# Substitutions in a minibinder against a DUF4124 domain-containing protein

Target, a DUF4124 domain-containing protein: MSAQLIYDLVPPGSIIRYSDGTPRPPERHRKKLSAWQSANGGGRVIRKTPARQTAQYSSPAQFTLHEGDYGSGGVIVLRVHKSFSVDSGLKFVVVSRPAPGSVQVFDRAGEGADLVHLAASRQDAEVWLQTHGYPNAVLEPVSADTVAADHVEGRAA

Starting design, a 63-residue minibinder: MKERKIDRIPYDVWVYELPMKHSTVELEVFKPSDVDDLEKSFEEFVRLAEEVLGMPLYLRPPR

Backbone model:
Amino acid sequence: MSAQLIYDLVPPGSIIRYSDGTPRPPERHRKKLSAWQSANGGGRVIRKTPARQTAQYSSPAQFTLHEGDYGSGGVIVLRVHKSFSVDSGLKFVVVSRPAPGSVQVFDRAGEGADLVHLAASRQDAEVWLQTHGYPNAVLEPVSADTVAADHVEGRAA
Amino acid sequence: MKERKIDRIPYDVWVYELPMKHSTVELEVFKPSDVDDLEKSFEEFVRLAEEVLGMPLYLRPPR
């Protein structure tokens, strides 16, 4: 799929992979492997940022993947996200979509909100929110026709 | 897949946006607010981030 199709059709909570069509280098070639991984990887879609246009510049629409959380021996947690323009020349593959009946938990209403949790049900989402501090959270149920969702809009109750 | 965690423990958050050829990499660092040695904590973060990204990083602490 193109990046534009991911932005238009693939809902937050989906897991996708991206590639440039080249083979993975051997592990011993650390610089080449690192460069290759900048164009070949995957993650969960957590944010869709609409295109912006001002008098001085424009920016394309983007989608953002959560690729990993990493800990050190201390208490530091590193979270890695990657944002891709809809103009990206990479190829994308959908690995999974949120199951119908699951609930997307966003940190706020509106475009550009982050998906912070994907719950199996509304009850599970509400229980999860009791122990996580998201005072502006918006719950969006996933319907059987979520293939038509082109981005997550803010949800007025 | 790991879920996002925001515990009740007070955390400082450092955010870096790294424009790359194919994407923009966002690094979010969550550290407890009561860490005594910010320079050591920052060096540990940079080392972890360099290992994860597989490339050298030239970052400065935001404070």
């Amino acid at each position: 799929m193109s990046a534009q199709l991911i932005y238009d059709l693939v809902p937050p909570g989906s897991i996708i992979r991206y590639s440039d069509g080249t083979p993975r280098p051997p592990e011993r070639h650390r610089k080449k492997l690192s460069a290759w991984q900048s164009a070949n990887g995957g993650g969960r879609v957590i944010r869709k940022t609409p295109a912006r246009q001002t008098a001085q510049y424009s920016s394309p629409a983007q989608f953002t993947l959560h690729e990993g959380d990493y800990g050190s021996g201390g208490v530091i947690v590193l979270r890695v996200h990657k944002s891709f323009s809809v103009d990206s020349g990479l190829k994308f593959v959908v690995v999974s979509r949120p199951a119908p009946g699951s609930v997307q938990v966003f940190d706020r209403a509106g475009e550009g909100a982050d998906l912070v949790h994907l719950a199996a049900s509304r009850q599970d989402a509400e229980v999860w929110l009791q122990t996580h501090g998201y005072p502006n959270a918006v719950l969006e149920p996933v319907s059987a026709d979520t293939v038509a969702a082109d981005h997550v809009e803010g949800r007025a109750a | 897949m790991k879920e996002r965690k925001i515990d009740r423990i007070p955390y400082d958050v450092w955010v870096y946006e790294l424009p790359m050829k194919h994407s923009t990499v966002e690094l979010e660092v969550f550290k407890p607010s009561d860490v005594d040695d910010l320079e050591k904590s920052f060096e540990e973060f940079v080392r972890l981030a360099e290992e994860v990204l597989g490339m050298p990083l030239y970052l400065r602490p935001p404070r």

The site centred on a target strand running from Val75 to Phe84. The binder's third strand paired with it, with Thr24, Glu26, Glu28 and Phe30 making backbone hydrogen bonds to target Ser83, His81, Arg79 and Val77, and Glu26 forming a salt bridge with target Arg47. From the binder's first helix, Phe45, Leu48 and Val52 covered a hydrophobic patch around target Tyr70, Ile76 and Leu78. On its first strand, Ile6 rested against target Tyr134.

All structures and binding outcomes here were computed, and none was measured. Each mutant was built on the incumbent, the best design up to that point, and compared with it.

## 1. V29I/V52F

The V29I/V52F pair was predicted to be strongly deleterious, and the starting design stayed. Binder position 29, on the third strand, only grazed the target with either side chain. In the helix, Phe52 kept the valine's contact with target Tyr70 and also reached target Val80. The ring may have crowded the patch, but the loss could not be assigned to either substitution alone.

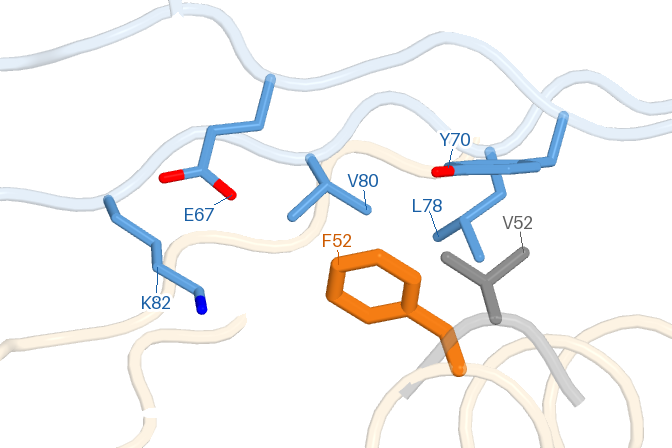
V52F, with the old side chain in gray, the new one in orange, and target Glu67, Tyr70, Leu78, Val80 and Lys82 in blue. Throughout, dashed lines are the polar contacts of just the one model drawn; a bond that most other predictions lack is treated as absent in the text.

## 2. I6L

I6L improved predicted binding, and this mutant became the incumbent. On the binder's first strand, Ile6 had leaned on target Tyr134, whereas Leu6 had no consistent partner. Elsewhere, binder Val35 came against target Val75. Moving the side-chain branch away from the backbone may have let the binder settle differently, although the local contacts did not explain the gain.

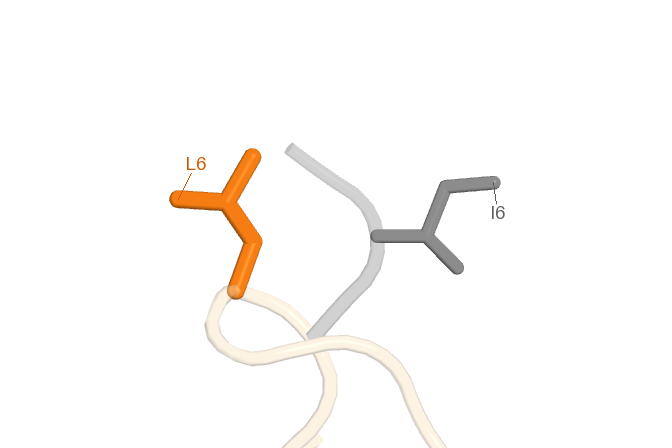
I6L, with the old binder laid onto the new pose and no target residue near enough to be drawn.

## 3. L48G

With L48G, predicted binding was greatly reduced, so the leucine was kept. Binder Leu48 had reached from the helix to target Tyr70, Gly71 and Leu78. Glycine left only a faint contact with Leu78, and binder Glu44 came away from target Ile76. Removing the side chain probably uncovered part of the hydrophobic patch, and the flexibility of glycine may also have weakened the helix.

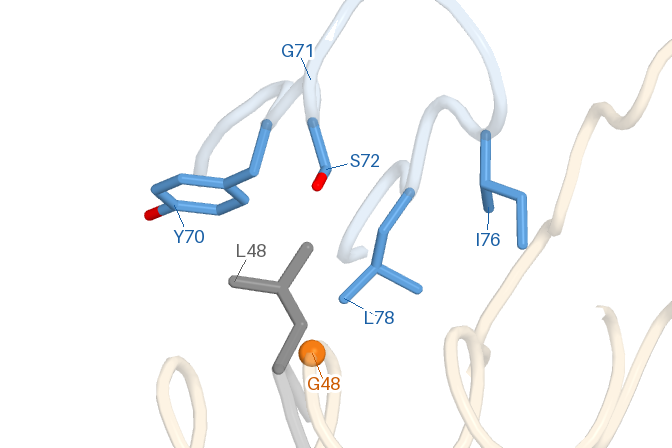
L48G with target Tyr70, Gly71, Ser72, Ile76 and Leu78.

## 4. A49L

A49L was predicted to be severely damaging and was dropped. Ala49, in the binder's helix, had only brushed target Leu78, and leucine made firmer contact there. However, binder Glu44 lost its hydrogen bond to target Ser72 and its packing against target Ile76. The larger side chain plausibly propped the helix out of position, buying a local contact at the expense of the overall fit.

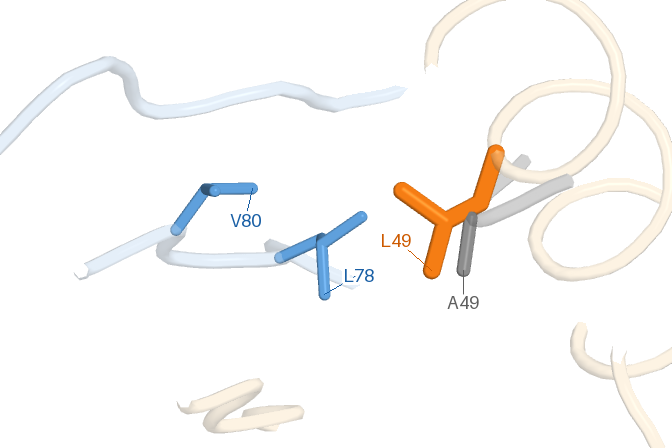
A49L beside target Leu78 and Val80.

## 5. K5E

K5E left predicted binding essentially unchanged, and the incumbent stood. Lys5, on the binder's first strand, had lain against target Thr131, while glutamate merely skimmed target His132. Binder Phe30 also lost its packing with target Val77. That the charge could be reversed with so little effect suggested that the lysine supplied no important electrostatic attraction.

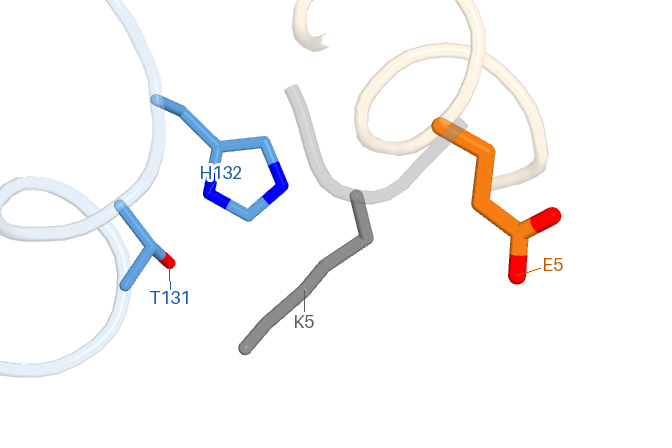
K5E with target Thr131 and His132.

## 6. K2Q

The K2Q substitution was predicted to be neutral and was not carried forward. Near the binder's amino terminus, Lys2 had no lasting target contact, and glutamine made only glancing ones with target Asp69 and Gly71. Binder Glu28 drew near the similarly charged target Asp114 at no evident net cost. Position 2 seemed too peripheral for this polar exchange to matter.

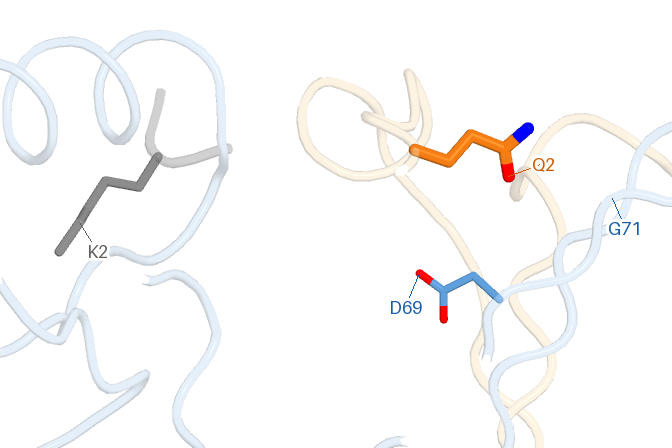
K2Q near target Asp69 and Gly71, with the old binder laid onto the new pose.

## 7. E3F

Predicted binding was sharply reduced by E3F, which was discarded. Neither glutamate nor phenylalanine at this first-strand position engaged the target consistently, though binder Val35 lost its contact with target Val75. The contacts did not account for so large a drop. Replacing a charged residue with an aromatic one may have disturbed the binder's own fold or its pose.

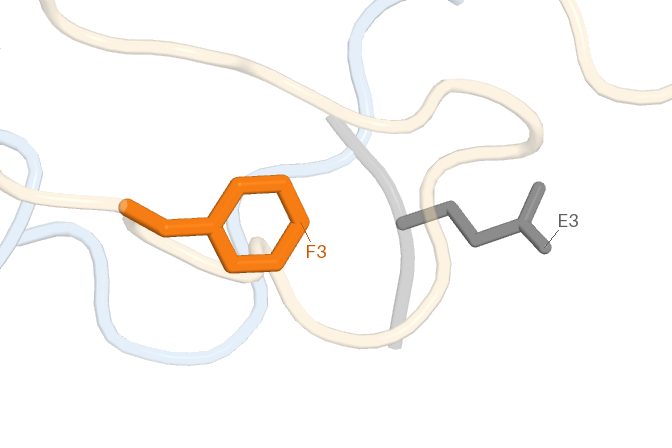
E3F, with the old binder superposed on the new pose and no target residue within drawing range.

## 8. K5Q

K5Q was predicted to be tolerated, without displacing the incumbent. Glutamine gave up the contact between binder Lys5 and target Thr131 and formed no stable replacement. As with glutamate, the result implied that neither that contact nor the positive charge contributed much in this background.

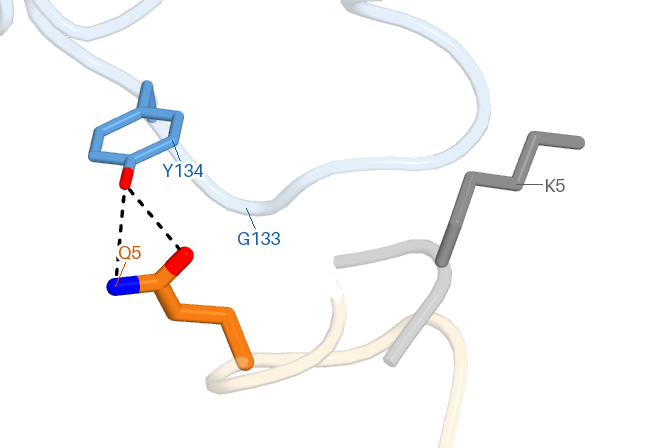
K5Q with target Gly133 and Tyr134, the old binder overlaid on the new pose.

## 9. S23N

For S23N, predicted binding was about the same, and serine was retained. In the binder loop preceding the third strand, Ser23 had sat against target Phe84. Asparagine preserved that contact, reached target Lys82 and hydrogen-bonded to the backbone of target Ser38. The additions may have been offset by the cost of stripping water from the amide, or by binder Glu28 approaching the like charge of target Asp114.

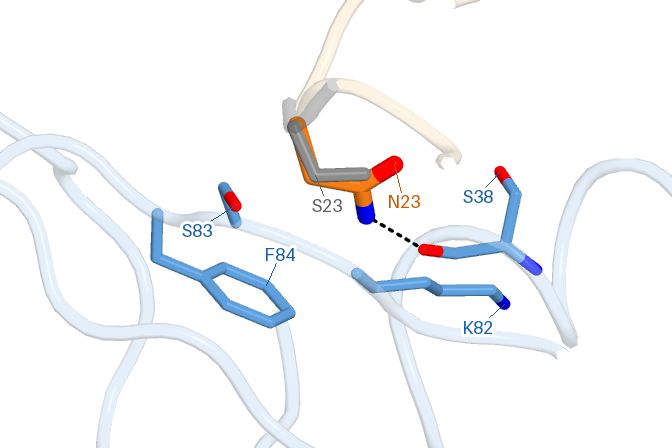
S23N among target Ser38, Lys82, Ser83 and Phe84.

## 10. V25H

V25H was predicted to be deleterious and was set aside. Both valine and histidine at this position in the binder's third strand lay against target Lys82, so the contacts offered no clear cause. Valine's branched side chain favors an extended backbone, and histidine may have supported the paired strand less well.

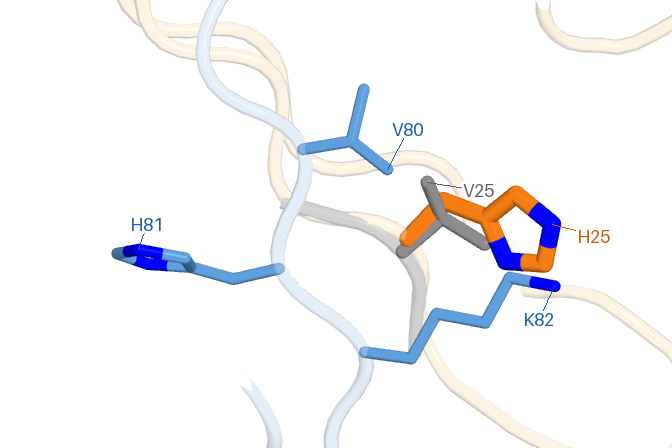
V25H alongside target Val80, His81 and Lys82.

## 11. K5M

The predicted effect of K5M was neutral, so lysine remained. In place of the lysine's contact with target Thr131, binder Met5 lay against target Gly133 and formed a backbone hydrogen bond with it. This looked like an even trade, and it showed that a long nonpolar side chain could serve about as well here as the long polar ones.

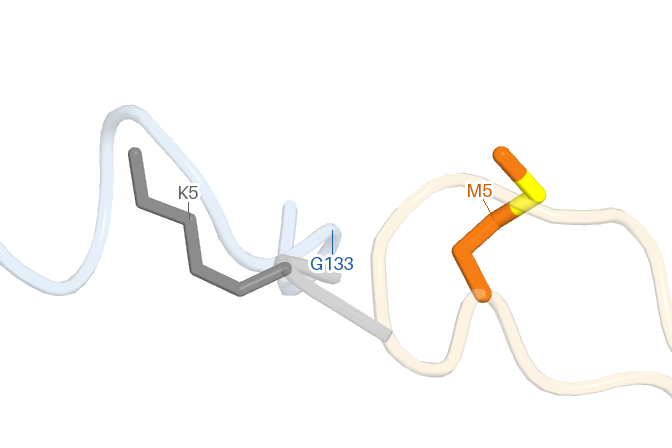
K5M next to target Gly133, with the old binder laid onto the new pose.

## 12. V29F

V29F was predicted to be beneficial and joined I6L in the incumbent. On the binder's third strand, Val29 had been resting on target Ile76, yet Phe29 only grazed target Val77. The interface shifted around it: binder Arg8, Tyr11 and Ala49 gained packing against target Thr131, Val75 and Leu78, respectively. Binder Pro32 and Val35 left target Val75, and binder Glu44 lost its hydrogen bond to target Ser72. The ring probably acted indirectly, by changing how the binder's sheet and helix met the target.

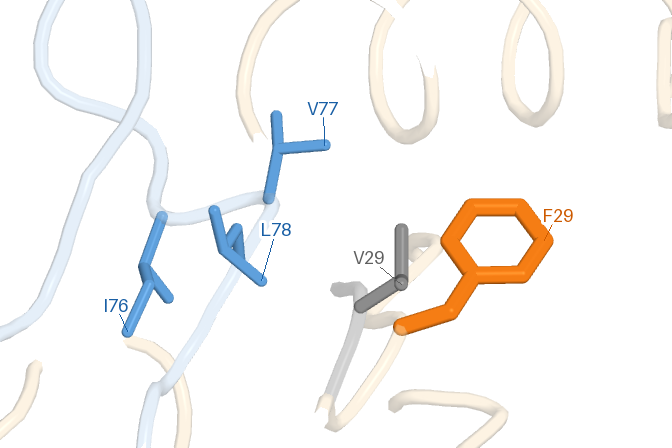
V29F with target Ile76, Val77 and Leu78.

## 13. R8G/R63Q

Together, R8G/R63Q were predicted to be advantageous, and both were carried forward. In the loop after the binder's first strand, Arg8 had lain against target Thr131 and hydrogen-bonded to its backbone. Gly8 bonded to the same residue backbone to backbone. Nearby, binder Arg4 met target Tyr134, Leu6 met target His132, and Lys5 gained a backbone hydrogen bond with target Gly133, while binder Glu26 lost a hydrogen bond to target Ser83.

Glycine may have allowed the loop to bend and bring the first strand closer. The binder's terminal residue 63 had no persistent target contact in either form, but the two substitutions were not tested separately, so neither could be given the credit.

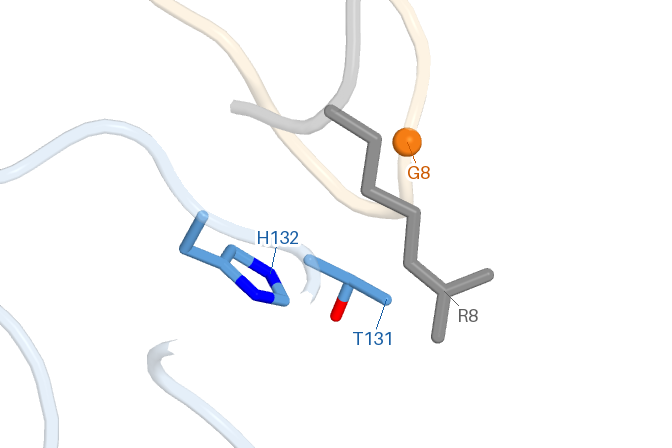
R8G beside target Thr131 and His132.

## 14. L6S

L6S reduced predicted binding, and leucine stayed. In the incumbent, binder Leu6 now lay against target His132 and Tyr134, whereas serine made only marginal contact with target Thr131 and His132. Binder Arg4 parted from target Tyr134, and hydrogen bonds from binder Lys5 to target Gly133 and from binder Asp7 to target His132 disappeared. A sizeable aliphatic side chain apparently helped hold this whole segment against the target loop.

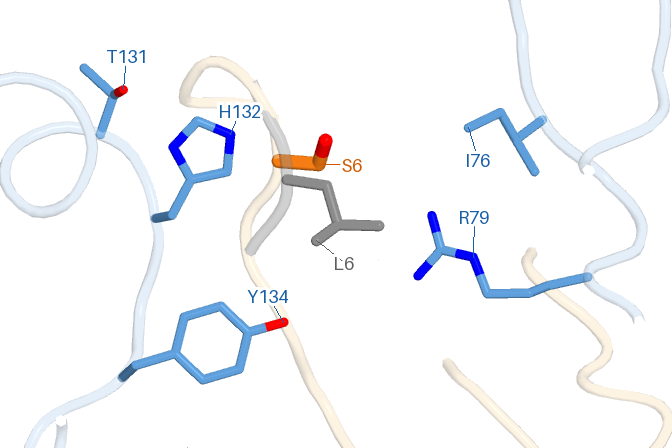
L6S with target Ile76, Arg79, Thr131, His132 and Tyr134.

## 15. F45L

F45L was predicted to be highly deleterious and was rejected. Phe45, in the binder's helix, had covered target Leu78. Leucine met target Val77 instead, and binder Phe29 came against Leu78. Farther away, binder Lys5 and Asp7 lost backbone hydrogen bonds to target Gly133 and Thr131, and binder Leu6 left target His132. Hydrophobicity alone seemed insufficient at position 45, where the ring's size and shape probably helped set the binder's orientation.

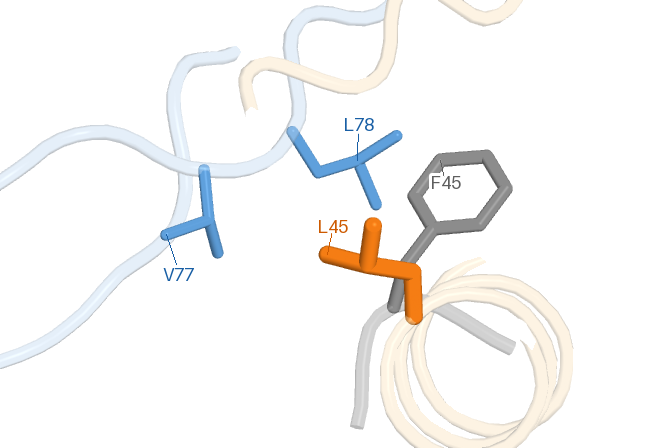
F45L near target Val77 and Leu78.

## 16. K5S

With K5S, predicted binding was reduced and the incumbent held. Binder Ser5 kept the backbone hydrogen bond to target Gly133, but target His132 lost its packing with binder Leu6 and its hydrogen bonds with binder Asp7. Binder Glu26 regained its bond to target Ser83. Since glutamate, glutamine and methionine had been tolerated, length may have mattered more than charge, although those mutants were made on an earlier incumbent.

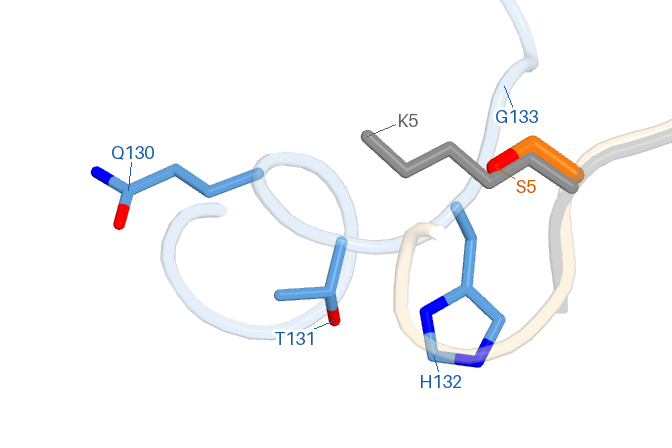
K5S with target Gln130, Thr131, His132 and Gly133.

## 17. E28Y/P32M

The double substitution E28Y/P32M was predicted to be damaging, and neither change was kept. On the binder's third strand, Tyr28 preserved the glutamate's backbone pairing and packing with target Arg79, adding a hydrogen bond to target Arg47 and contact with target His81. Met32 lost the proline's hold on target Val75, and binder Arg4 and Lys5 lost their interactions with target Tyr134 and Gly133. Removing either the proline or a negative charge near Arg79 could have been responsible.

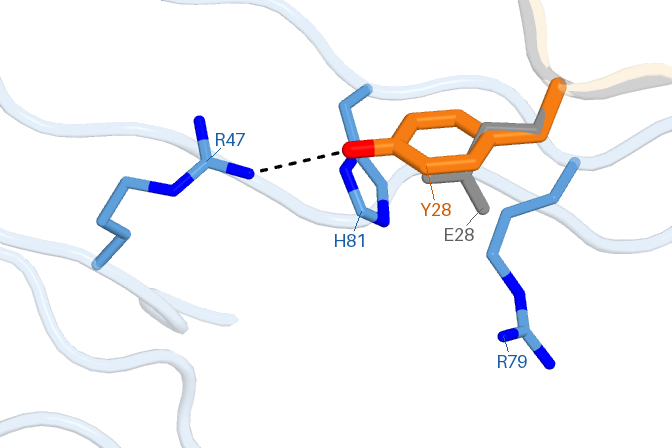
E28Y among target Arg47, Arg79 and His81.

## 18. L6Y/P32W

Predicted binding was reduced for L6Y/P32W, leaving the incumbent in place. Binder Tyr6 retained the leucine's contact with target His132 but not with Tyr134. Binder Trp32 stayed against target Val75 and added a hydrogen bond to the backbone of target Ile76, and other third-strand residues gained contacts too. Meanwhile, binder Asp7 and Gly8 lost hydrogen bonds to target His132 and Thr131. The losses at the loop may have outweighed the gains along the strand, though each substitution's share was unresolved.

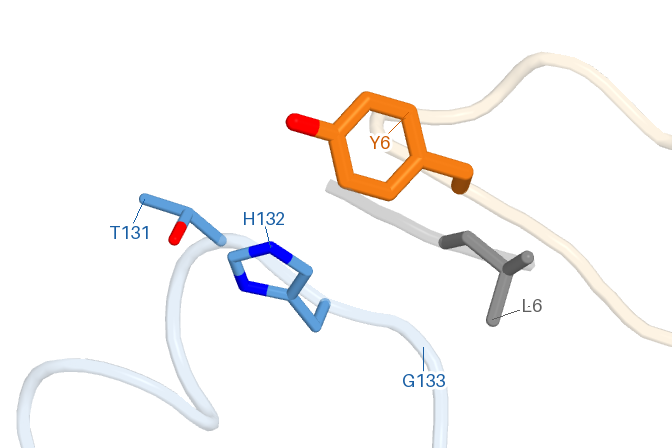
L6Y with target Thr131, His132 and Gly133, the old binder superposed on the new pose.

## 19. H22N

H22N was predicted to be neutral and was not adopted. His22, in a binder loop, had rested on target Ala39, while asparagine lightly brushed target Ser38, Ala39, Phe84 and Leu90. The histidine ring appeared to contribute little at this edge of the interface.

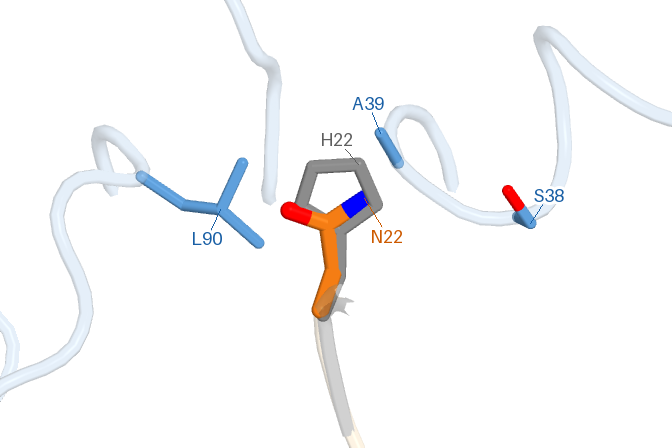
H22N near target Ser38, Ala39 and Leu90.

## The final design

The best design was mutant 13, which carried I6L/R8G/V29F/R63Q. Its predicted binding was greatly improved over the start, and its interface was modelled with confidence.

Final sequence: MKERKLDGIPYDVWVYELPMKHSTVELEFFKPSDVDDLEKSFEEFVRLAEEVLGMPLYLRPPQ

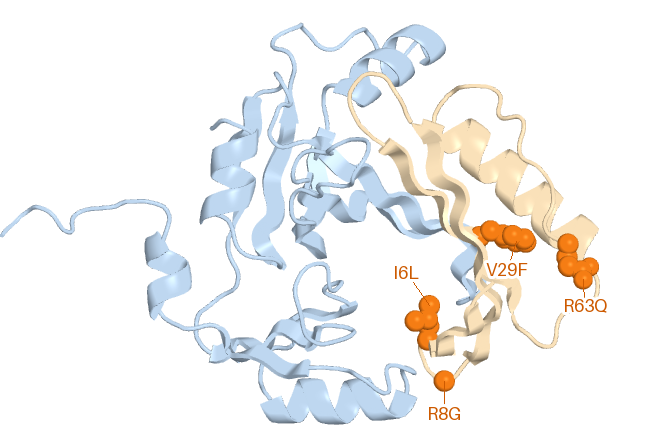
The final complex, with the target in pale blue, the binder in pale orange and the side chains that differ from the start as orange spheres.

## What this target wants from a binder

The predictions favored a binder strand paired with target Val77 to Ser83 through the backbones of binder residues 24, 26, 28 and 30. In the best design, Glu26 faced target Arg47, Leu27 and Phe30 supplied hydrophobic packing, and Pro32 met target Val75. Valine was preferred to histidine at binder position 25, and phenylalanine to valine at 29, despite little direct contact there.

Over target Tyr70 and Leu78, they favored a closely fitted hydrophobic helix face: an aromatic ring at binder position 45, leucine at 48 and a small residue at 49. Shrinking either of the first two or enlarging the third carried a large predicted penalty. Valine remained at 52, where phenylalanine was tried only in a strongly deleterious pair.

Against the target's Thr131 to Tyr134 segment, the favored arrangement combined backbone hydrogen bonds with a long side chain at binder position 5, leucine at 6 and glycine at 8, the last assessed only alongside R63Q. Binder positions 2, 22 and 23 tolerated the polar replacements tried. The predictions argued against serine at 5 or 6, phenylalanine at 3, and bulky substitutions that added local contacts while loosening another part of the interface.